The target was acyl-CoA-binding protein 2 from Saccharomyces: MVSQLFEEKAKAVNELPTKPSTDELLELYGLYKQATVGDNDKEKPGIFNMKDRYKWEAWEDLKGKSQEDAEKEYIAYVDNLIAKYSS

The starting binder was an antibody Fv: VH: EVKLDETGGGLVQPGRPMKLSCVASGFPFDLLIINWVRQSPEKGLEWVAQINNKEDNGETYYSDSVKGRFTISRDDSKSSVYLQMNNLRVEDMGIYYCTGEIFFIAYWGQGTSVTVSS VL: DVVMTQTPLSLPVSLGDQASISCRSSQSLLFRISLKYLRWYLQKPGQSPKVLIYKATNRASGVPDRFSGSGSGTDFTLKISRVEAEDLGVYFCSQKFDNKFTFGGGTKLEIK

Backbone model:
Amino acid sequence: MVSQLFEEKAKAVNELPTKPSTDELLELYGLYKQATVGDNDKEKPGIFNMKDRYKWEAWEDLKGKSQEDAEKEYIAYVDNLIAKYSS
Amino acid sequence: EVKLDETGGGLVQPGRPMKLSCVASGFPFDLLIINWVRQSPEKGLEWVAQINNKEDNGETYYSDSVKGRFTISRDDSKSSVYLQMNNLRVEDMGIYYCTGEIFFIAYWGQGTSVTVSS
Amino acid sequence: DVVMTQTPLSLPVSLGDQASISCRSSQSLLFRISLKYLRWYLQKPGQSPKVLIYKATNRASGVPDRFSGSGSGTDFTLKISRVEAEDLGVYFCSQKFDNKFTFGGGTKLEIK
């Protein structure tokens, strides 16, 4: 189960004044799924589902990482993005 | 596999414009992220510009050395990307490669030569 | 901008030797997204660069298993376990940070 701090960071990143880049959004997605679900259990999407395929790969790359570690990394990454986009 | 073919290079005087073209095939064009990368003996490989795929609204990015002088654009109906180069300088000379990226793998064309000389 | 410092500049070898090429980034590539763009290329004479390794460790299709990539943070290595004649050429690394790509200066792998 993810912490209250994790949920607060997820909300904070959605309220950033500048939209994160596509790469940053993919990193957030992968860490979020690894923290909330664990290892990726979905089939690899085909080329006609490009957004889903990139999302799937971002999550798949984290396979084996504990949910606790993914949560910590998610929080740290959000803090980095808040610092980047608040200045 | 993804194939890229650059054209439009040649000899140009400093201060003049030139337009490069890149035609992509072997993969649905609107799904590719396209970059221009140039190579010179003095500076090696240098990234020049990127245009994103259609789903990410074709956003563009430029290296600081070309920002304001170069414009990257795409025409999906022709499976083509263009690099409009204005106010060319001697430091812009080199071989210009078009690269196509998908799933973090990059495919390179054969390059087109740009010579900037008076 | 992130500077990629590549060493050595020239690497003379005999066929069958192990070869090791290093790239060091001027800023740490700690977050996973930065590693996804860490690539190694081979440029053979008269040809354009071709990707050997992407995502720091993944071999591109058709690349023999004698090539391996490793590293994290600031230090990245490409190893060739047994150099063959087809491996000769110039090797480059590259990375992406803050929407900008930068390349290493190249390492020429040549017969001594």

The site was mostly helical. The heavy chain covered a largely hydrophobic patch around the target's Ile47, Met50 and Tyr54, while light-chain lysines paired with its acidic Asp23, Glu57 and Asp61. Antibody residues are labelled heavy or light and numbered sequentially along each chain; all others belong to the target. Every structure and outcome here was computed, with nothing measured experimentally.

The first variant put aspartate in place of heavy Glu55 and left the modelled interaction essentially unchanged. The shorter acid still rested against Lys51, so the extra reach seemed unnecessary. The starting sequence remained the working design.

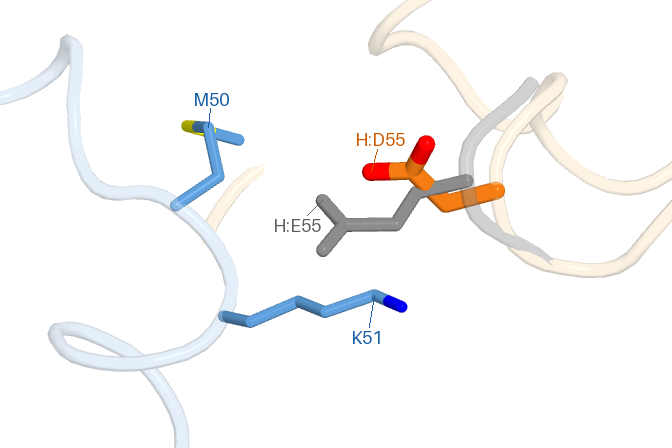
Aspartate (orange) in place of heavy Glu55 (gray), with target Met50 and Lys51 in blue. The close-ups each come from a single predicted structure, whose polar contacts are dashed; the text follows the consensus of the predictions, so the two can differ.

Valine in place of heavy Leu31, with lysine in place of light Ile33, was predicted to impair binding. The leucine had touched Met50, while the isoleucine lay against Asp23 and Glu27 and hydrogen-bonded through its backbone to Glu27. The new complex could not be modelled reliably, leaving the cause unclear, and both mutations were dropped.

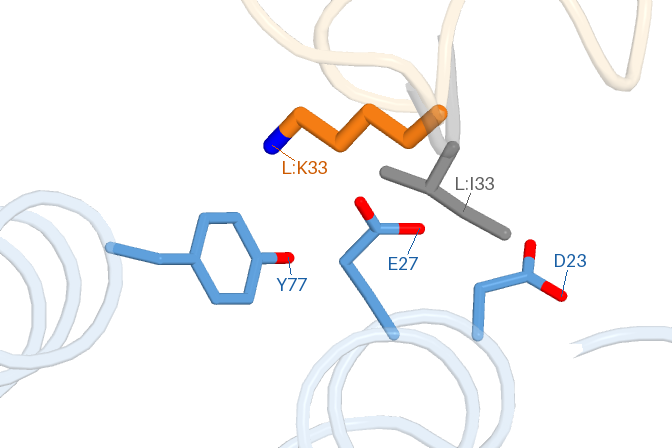
Lysine in place of light Ile33, with target Asp23, Glu27 and Tyr77.

With phenylalanine in place of heavy Asp56, the modelled interaction got stronger. The aspartate, in CDR-H2, had only grazed Thr22, whereas the ring packed against Thr22, Lys51 and Tyr54, probably burying more nonpolar surface. Neighbouring heavy Glu55 also gained contact with Met50 and a hydrogen bond to its backbone. This became the working design.

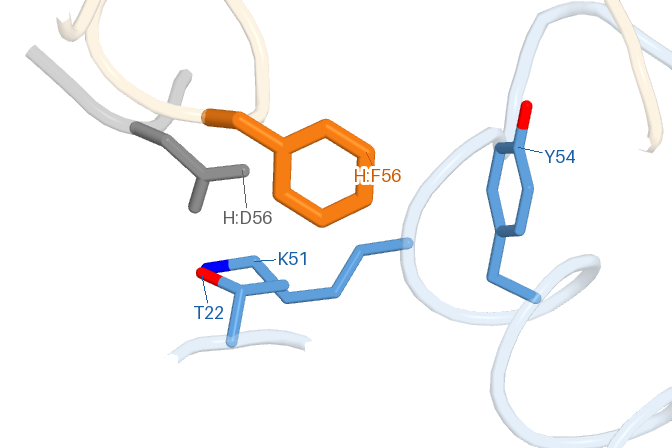
Phenylalanine in place of heavy Asp56, with target Thr22, Lys51 and Tyr54.

Tyrosine in place of heavy Phe104 was predicted to stabilize the complex and was kept. Either ring at this CDR-H3 position sat against Tyr54, and the added hydroxyl had no evident partner. Hydrogen bonds to Met50 and Glu27 were lost elsewhere, so the contacts did not explain the gain.

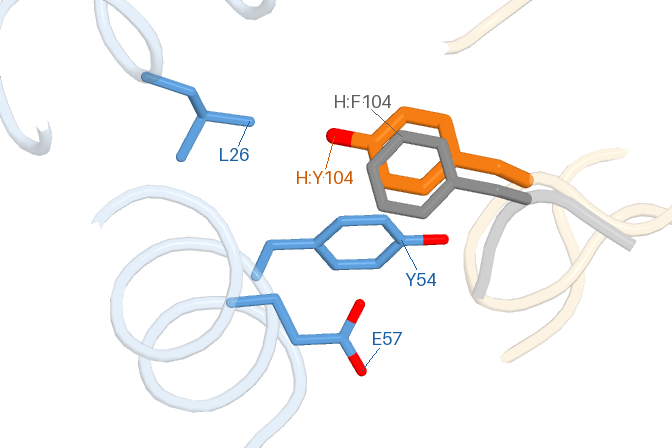
Tyrosine in place of heavy Phe104, with target Leu26, Tyr54 and Glu57.

Next came glycine in place of light Phe31 and tyrosine in place of light Phe97, and the modelled interface improved. Glycine gave up packing against Tyr77 and Asn80, while the tyrosine just brushed Lys84. However, light Ile33 reached Leu26 and recovered its backbone bond to Glu27, and heavy Glu55 regained its bond to Met50. CDR-L1 may have settled better without the ring, though neither mutation was tested alone. Both were carried forward.

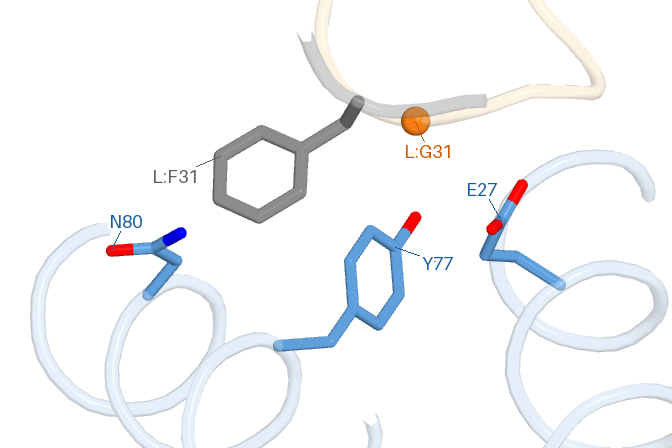
Glycine in place of light Phe31, with target Glu27, Tyr77 and Asn80.

A variant combining valine in place of heavy Phe56, isoleucine in place of heavy Phe103, valine in place of light Leu30 and methionine in place of light Tyr97 was predicted to be harmful. The isoleucine preserved contacts with Met50, Arg53 and Tyr54, and the two light positions had little contact to lose. Heavy Val56 lost all three of the ring's partners, making it the likeliest cause. None of the four was kept.

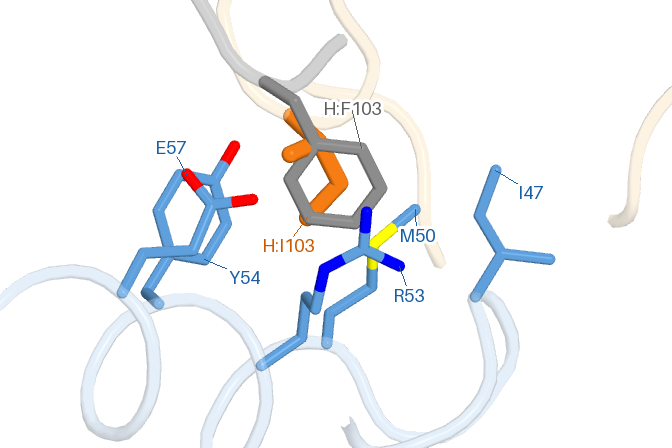
Isoleucine in place of heavy Phe103, with target Met50, Arg53 and Tyr54.

Arginine in place of light Tyr37 weakened the modelled interaction and was discarded. The tyrosine by then only skimmed Asp23, and arginine formed a salt bridge there. But light Lys96 lost its own bridge to Asp23, and heavy Ile102 came away from Met50. The two positive side chains may have competed for one carboxylate.

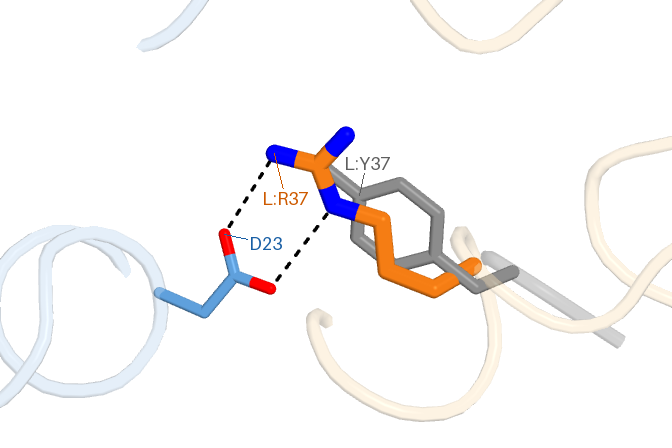
Arginine in place of light Tyr37, with target Asp23.

Valine in place of light Ile33 was predicted to be harmless. Although one carbon smaller, it retained the packing against Asp23, Leu26 and Glu27 and the backbone bond to Glu27. With no clear gain, isoleucine stayed.

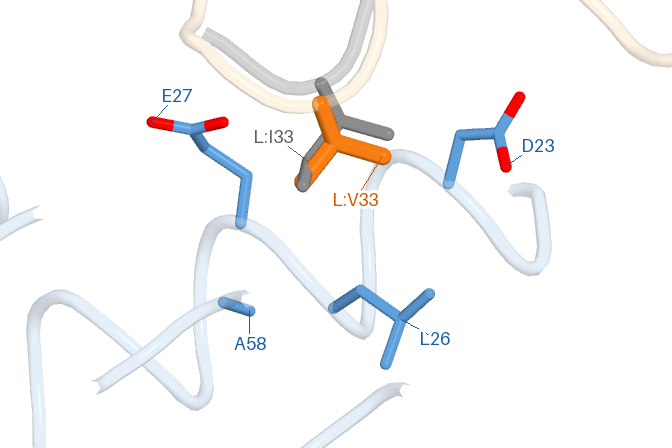
Valine in place of light Ile33, with target Asp23, Leu26 and Glu27.

Tryptophan in place of heavy Phe56 made little difference to predicted binding. The larger ring held on to Thr22 and Lys51 and exchanged Tyr54 for Leu26, apparently an even trade. The working design kept phenylalanine.

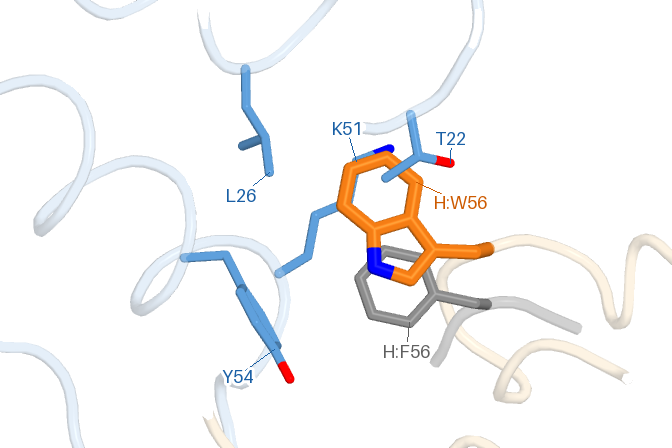
Tryptophan in place of heavy Phe56, with target Thr22, Leu26, Lys51 and Tyr54.

Pairing isoleucine in place of heavy Asn53 with valine in place of light Ile33 left the modelled interface about as good as before. Heavy Ile53 packed more fully against Met50, and the valine again preserved its position's contacts. Elsewhere, a new hydrogen bond to Thr22 came with lost packing against Phe48 and a lost salt bridge to Glu57, perhaps cancelling out. The pair was not adopted.

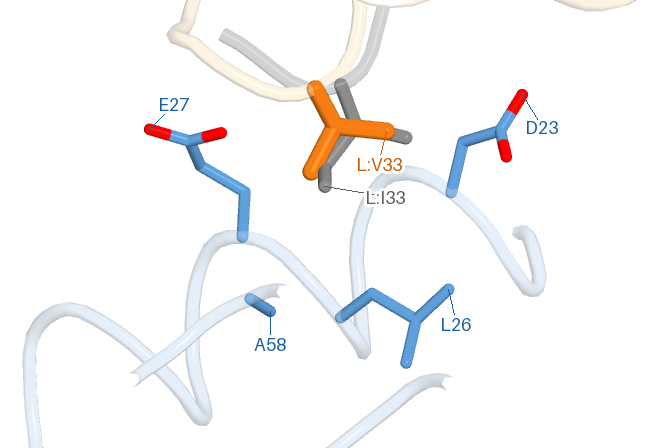
Valine in place of light Ile33, with target Asp23, Leu26, Glu27 and Ala58.

Leucine in place of heavy Tyr104 was predicted to destabilize the complex severely, so tyrosine stayed. Where the ring had leaned on Tyr54, leucine found no lasting contact, and adjacent heavy Phe103 lost its backbone hydrogen bond to Tyr54. Since both phenylalanine and tyrosine had reached that residue, a flat aromatic shape seemed to matter beyond hydrophobicity alone.

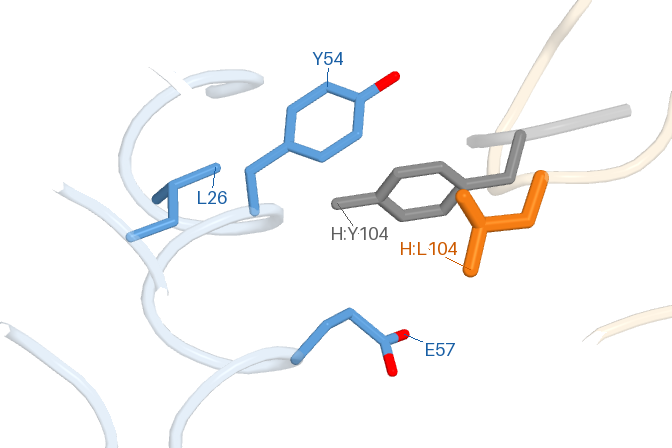
Leucine in place of heavy Tyr104, with target Leu26, Tyr54 and Glu57.

With phenylalanine in place of light Tyr37, predicted binding held steady. The ring lay against Asp23 without a hydroxyl, suggesting that this group contributed little at that stage. The working design was unchanged.

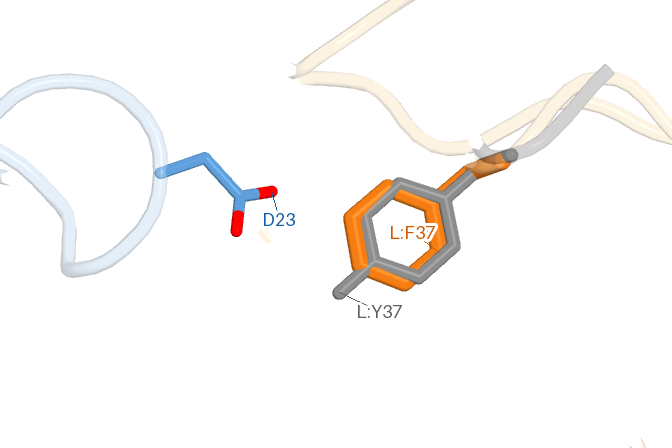
Phenylalanine in place of light Tyr37, with target Asp23.

When valine went in place of heavy Ile102 and alanine in place of light Lys36, the modelled interface deteriorated. Valine made only glancing contact with Met50, where isoleucine had packed, and alanine erased the lysine's salt bridges to Glu57 and Asp61. Either loss could have been responsible, even though light Lys55 picked up a bridge to Asp61. Both mutations were rejected.

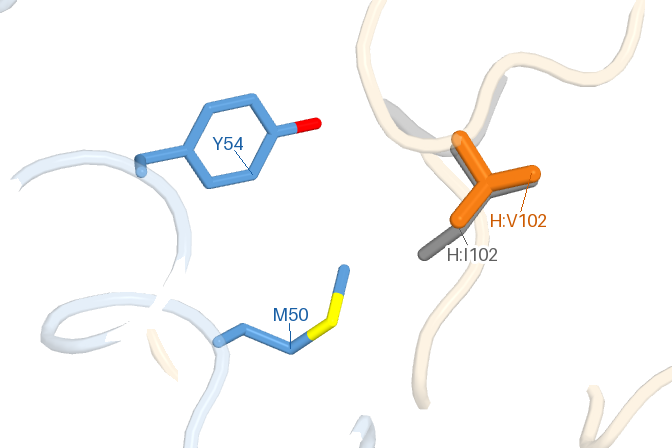
Valine in place of heavy Ile102, with target Met50 and Tyr54.

Isoleucine in place of heavy Asn53, aspartate in place of heavy Glu55, leucine in place of heavy Phe103 and alanine in place of light Arg32 were together predicted to improve binding. The isoleucine packed against Met50, the aspartate maintained hydrogen bonds to the backbones of Met50 and Lys51, and the leucine preserved the ring's contacts. Alanine kept a backbone bond to Glu27 and gave up Leu62 packing and a Glu73 salt bridge, but also removed a positive charge near Lys65. Relief of that repulsion may have helped, as may a new hydrogen bond from heavy Glu59 to Thr22, though no single mutation could be credited. All four entered the working design.

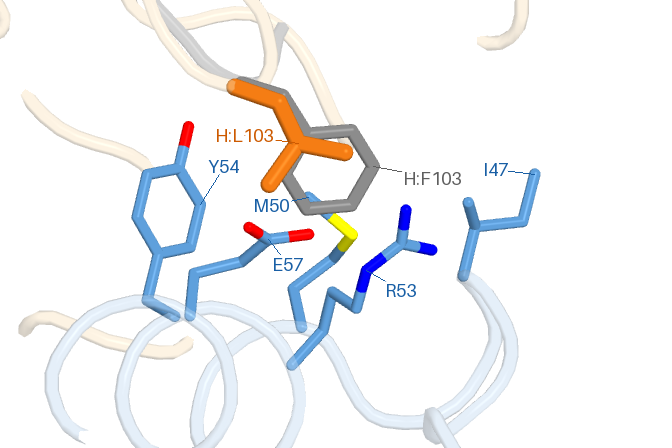
Leucine in place of heavy Phe103, with target Met50, Arg53 and Tyr54.

With methionine in place of heavy Leu31, glutamate in place of heavy Asp55, valine in place of heavy Leu103 and glycine in place of light Asn99, the modelled interaction got weaker. Methionine added contacts with Phe48 and Met50, glutamate matched the aspartate's bonds, and glycine lost only faint contacts. Heavy positions 102 and 103 both let go of Met50, however, so looser CDR-H3 packing was a plausible cause. The variant was set aside.

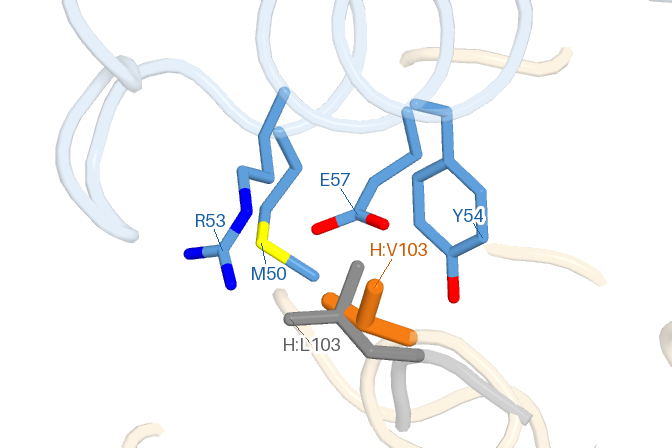
Valine in place of heavy Leu103, with target Met50, Arg53, Tyr54 and Glu57.

Tyrosine in place of heavy Leu103, asparagine in place of light Ala32, arginine in place of light Lys96 and tyrosine in place of light Asn99 were jointly predicted to impair binding and were not kept. The tyrosines added hydrogen bonds to the Ile47 backbone and Ser21, asparagine bonded to Glu27 and Glu73, and arginine retained the Asp23 bridge. Meanwhile, heavy Asp55 lost its bonds to the Met50 and Lys51 backbones. Polar groups must shed water to pair up, so the new bonds may not have repaid that loss.

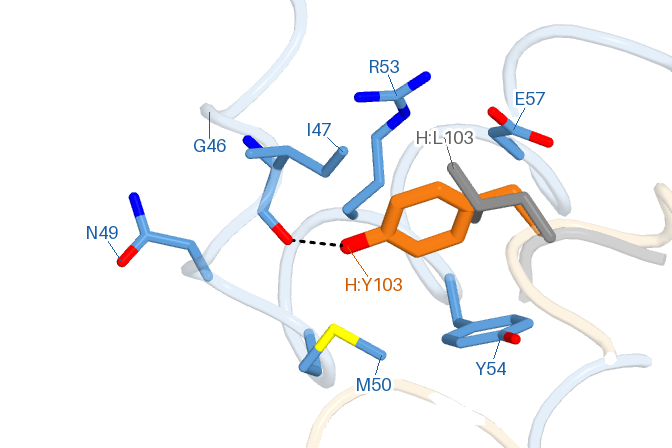
Tyrosine in place of heavy Leu103, with target Ile47, Met50, Arg53 and Tyr54.

The best design carried heavy Ile53, Asp55, Phe56, Leu103 and Tyr104 with light Gly31, Ala32 and Tyr97. It had a confidently modelled interface and was predicted to bind far better than the start.

Its sequence was: VH: EVKLDETGGGLVQPGRPMKLSCVASGFPFDLLIINWVRQSPEKGLEWVAQINIKDFNGETYYSDSVKGRFTISRDDSKSSVYLQMNNLRVEDMGIYYCTGEILYIAYWGQGTSVTVSS VL: DVVMTQTPLSLPVSLGDQASISCRSSQSLLGAISLKYLRWYLQKPGQSPKVLIYKATNRASGVPDRFSGSGSGTDFTLKISRVEAEDLGVYFCSQKYDNKFTFGGGTKLEIK

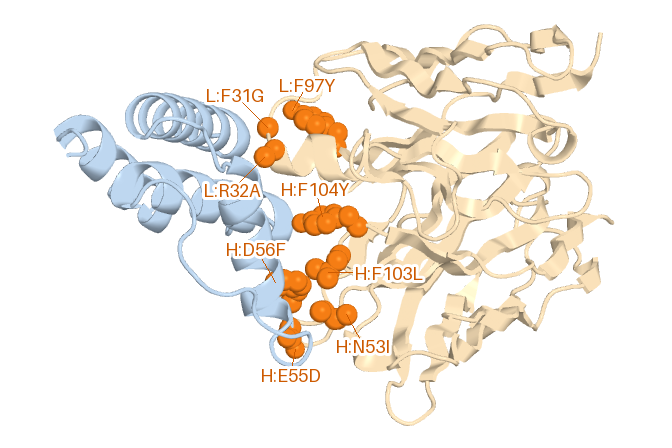
The final complex, with the target pale blue, the binder pale orange and side chains that differ from the start as orange spheres.

Overall, the predictions favored hydrophobic cover over the target's Met50 and Tyr54. The clearest preferences were for aromatic rings: tyrosine at heavy 104, and phenylalanine or tryptophan at heavy 56. Less directly, combined mutations supported isoleucine at heavy 102, a side chain such as leucine that reached Met50 from heavy 103, and either acid at heavy 55 bonding to the target's backbone.

On the light chain, the models favored keeping lysines 36, 55 and 96 opposite the acidic Asp61, Glu57 and Asp23, with isoleucine or valine at 33 and an aromatic ring at 37. Small residues at light 31 and 32 featured in combinations predicted to help. The changes to avoid were swapping the rings at heavy 104 or, probably, heavy 56 for smaller aliphatic groups, crowding Asp23 with a second positive charge, and adding polar contacts at the expense of existing ones.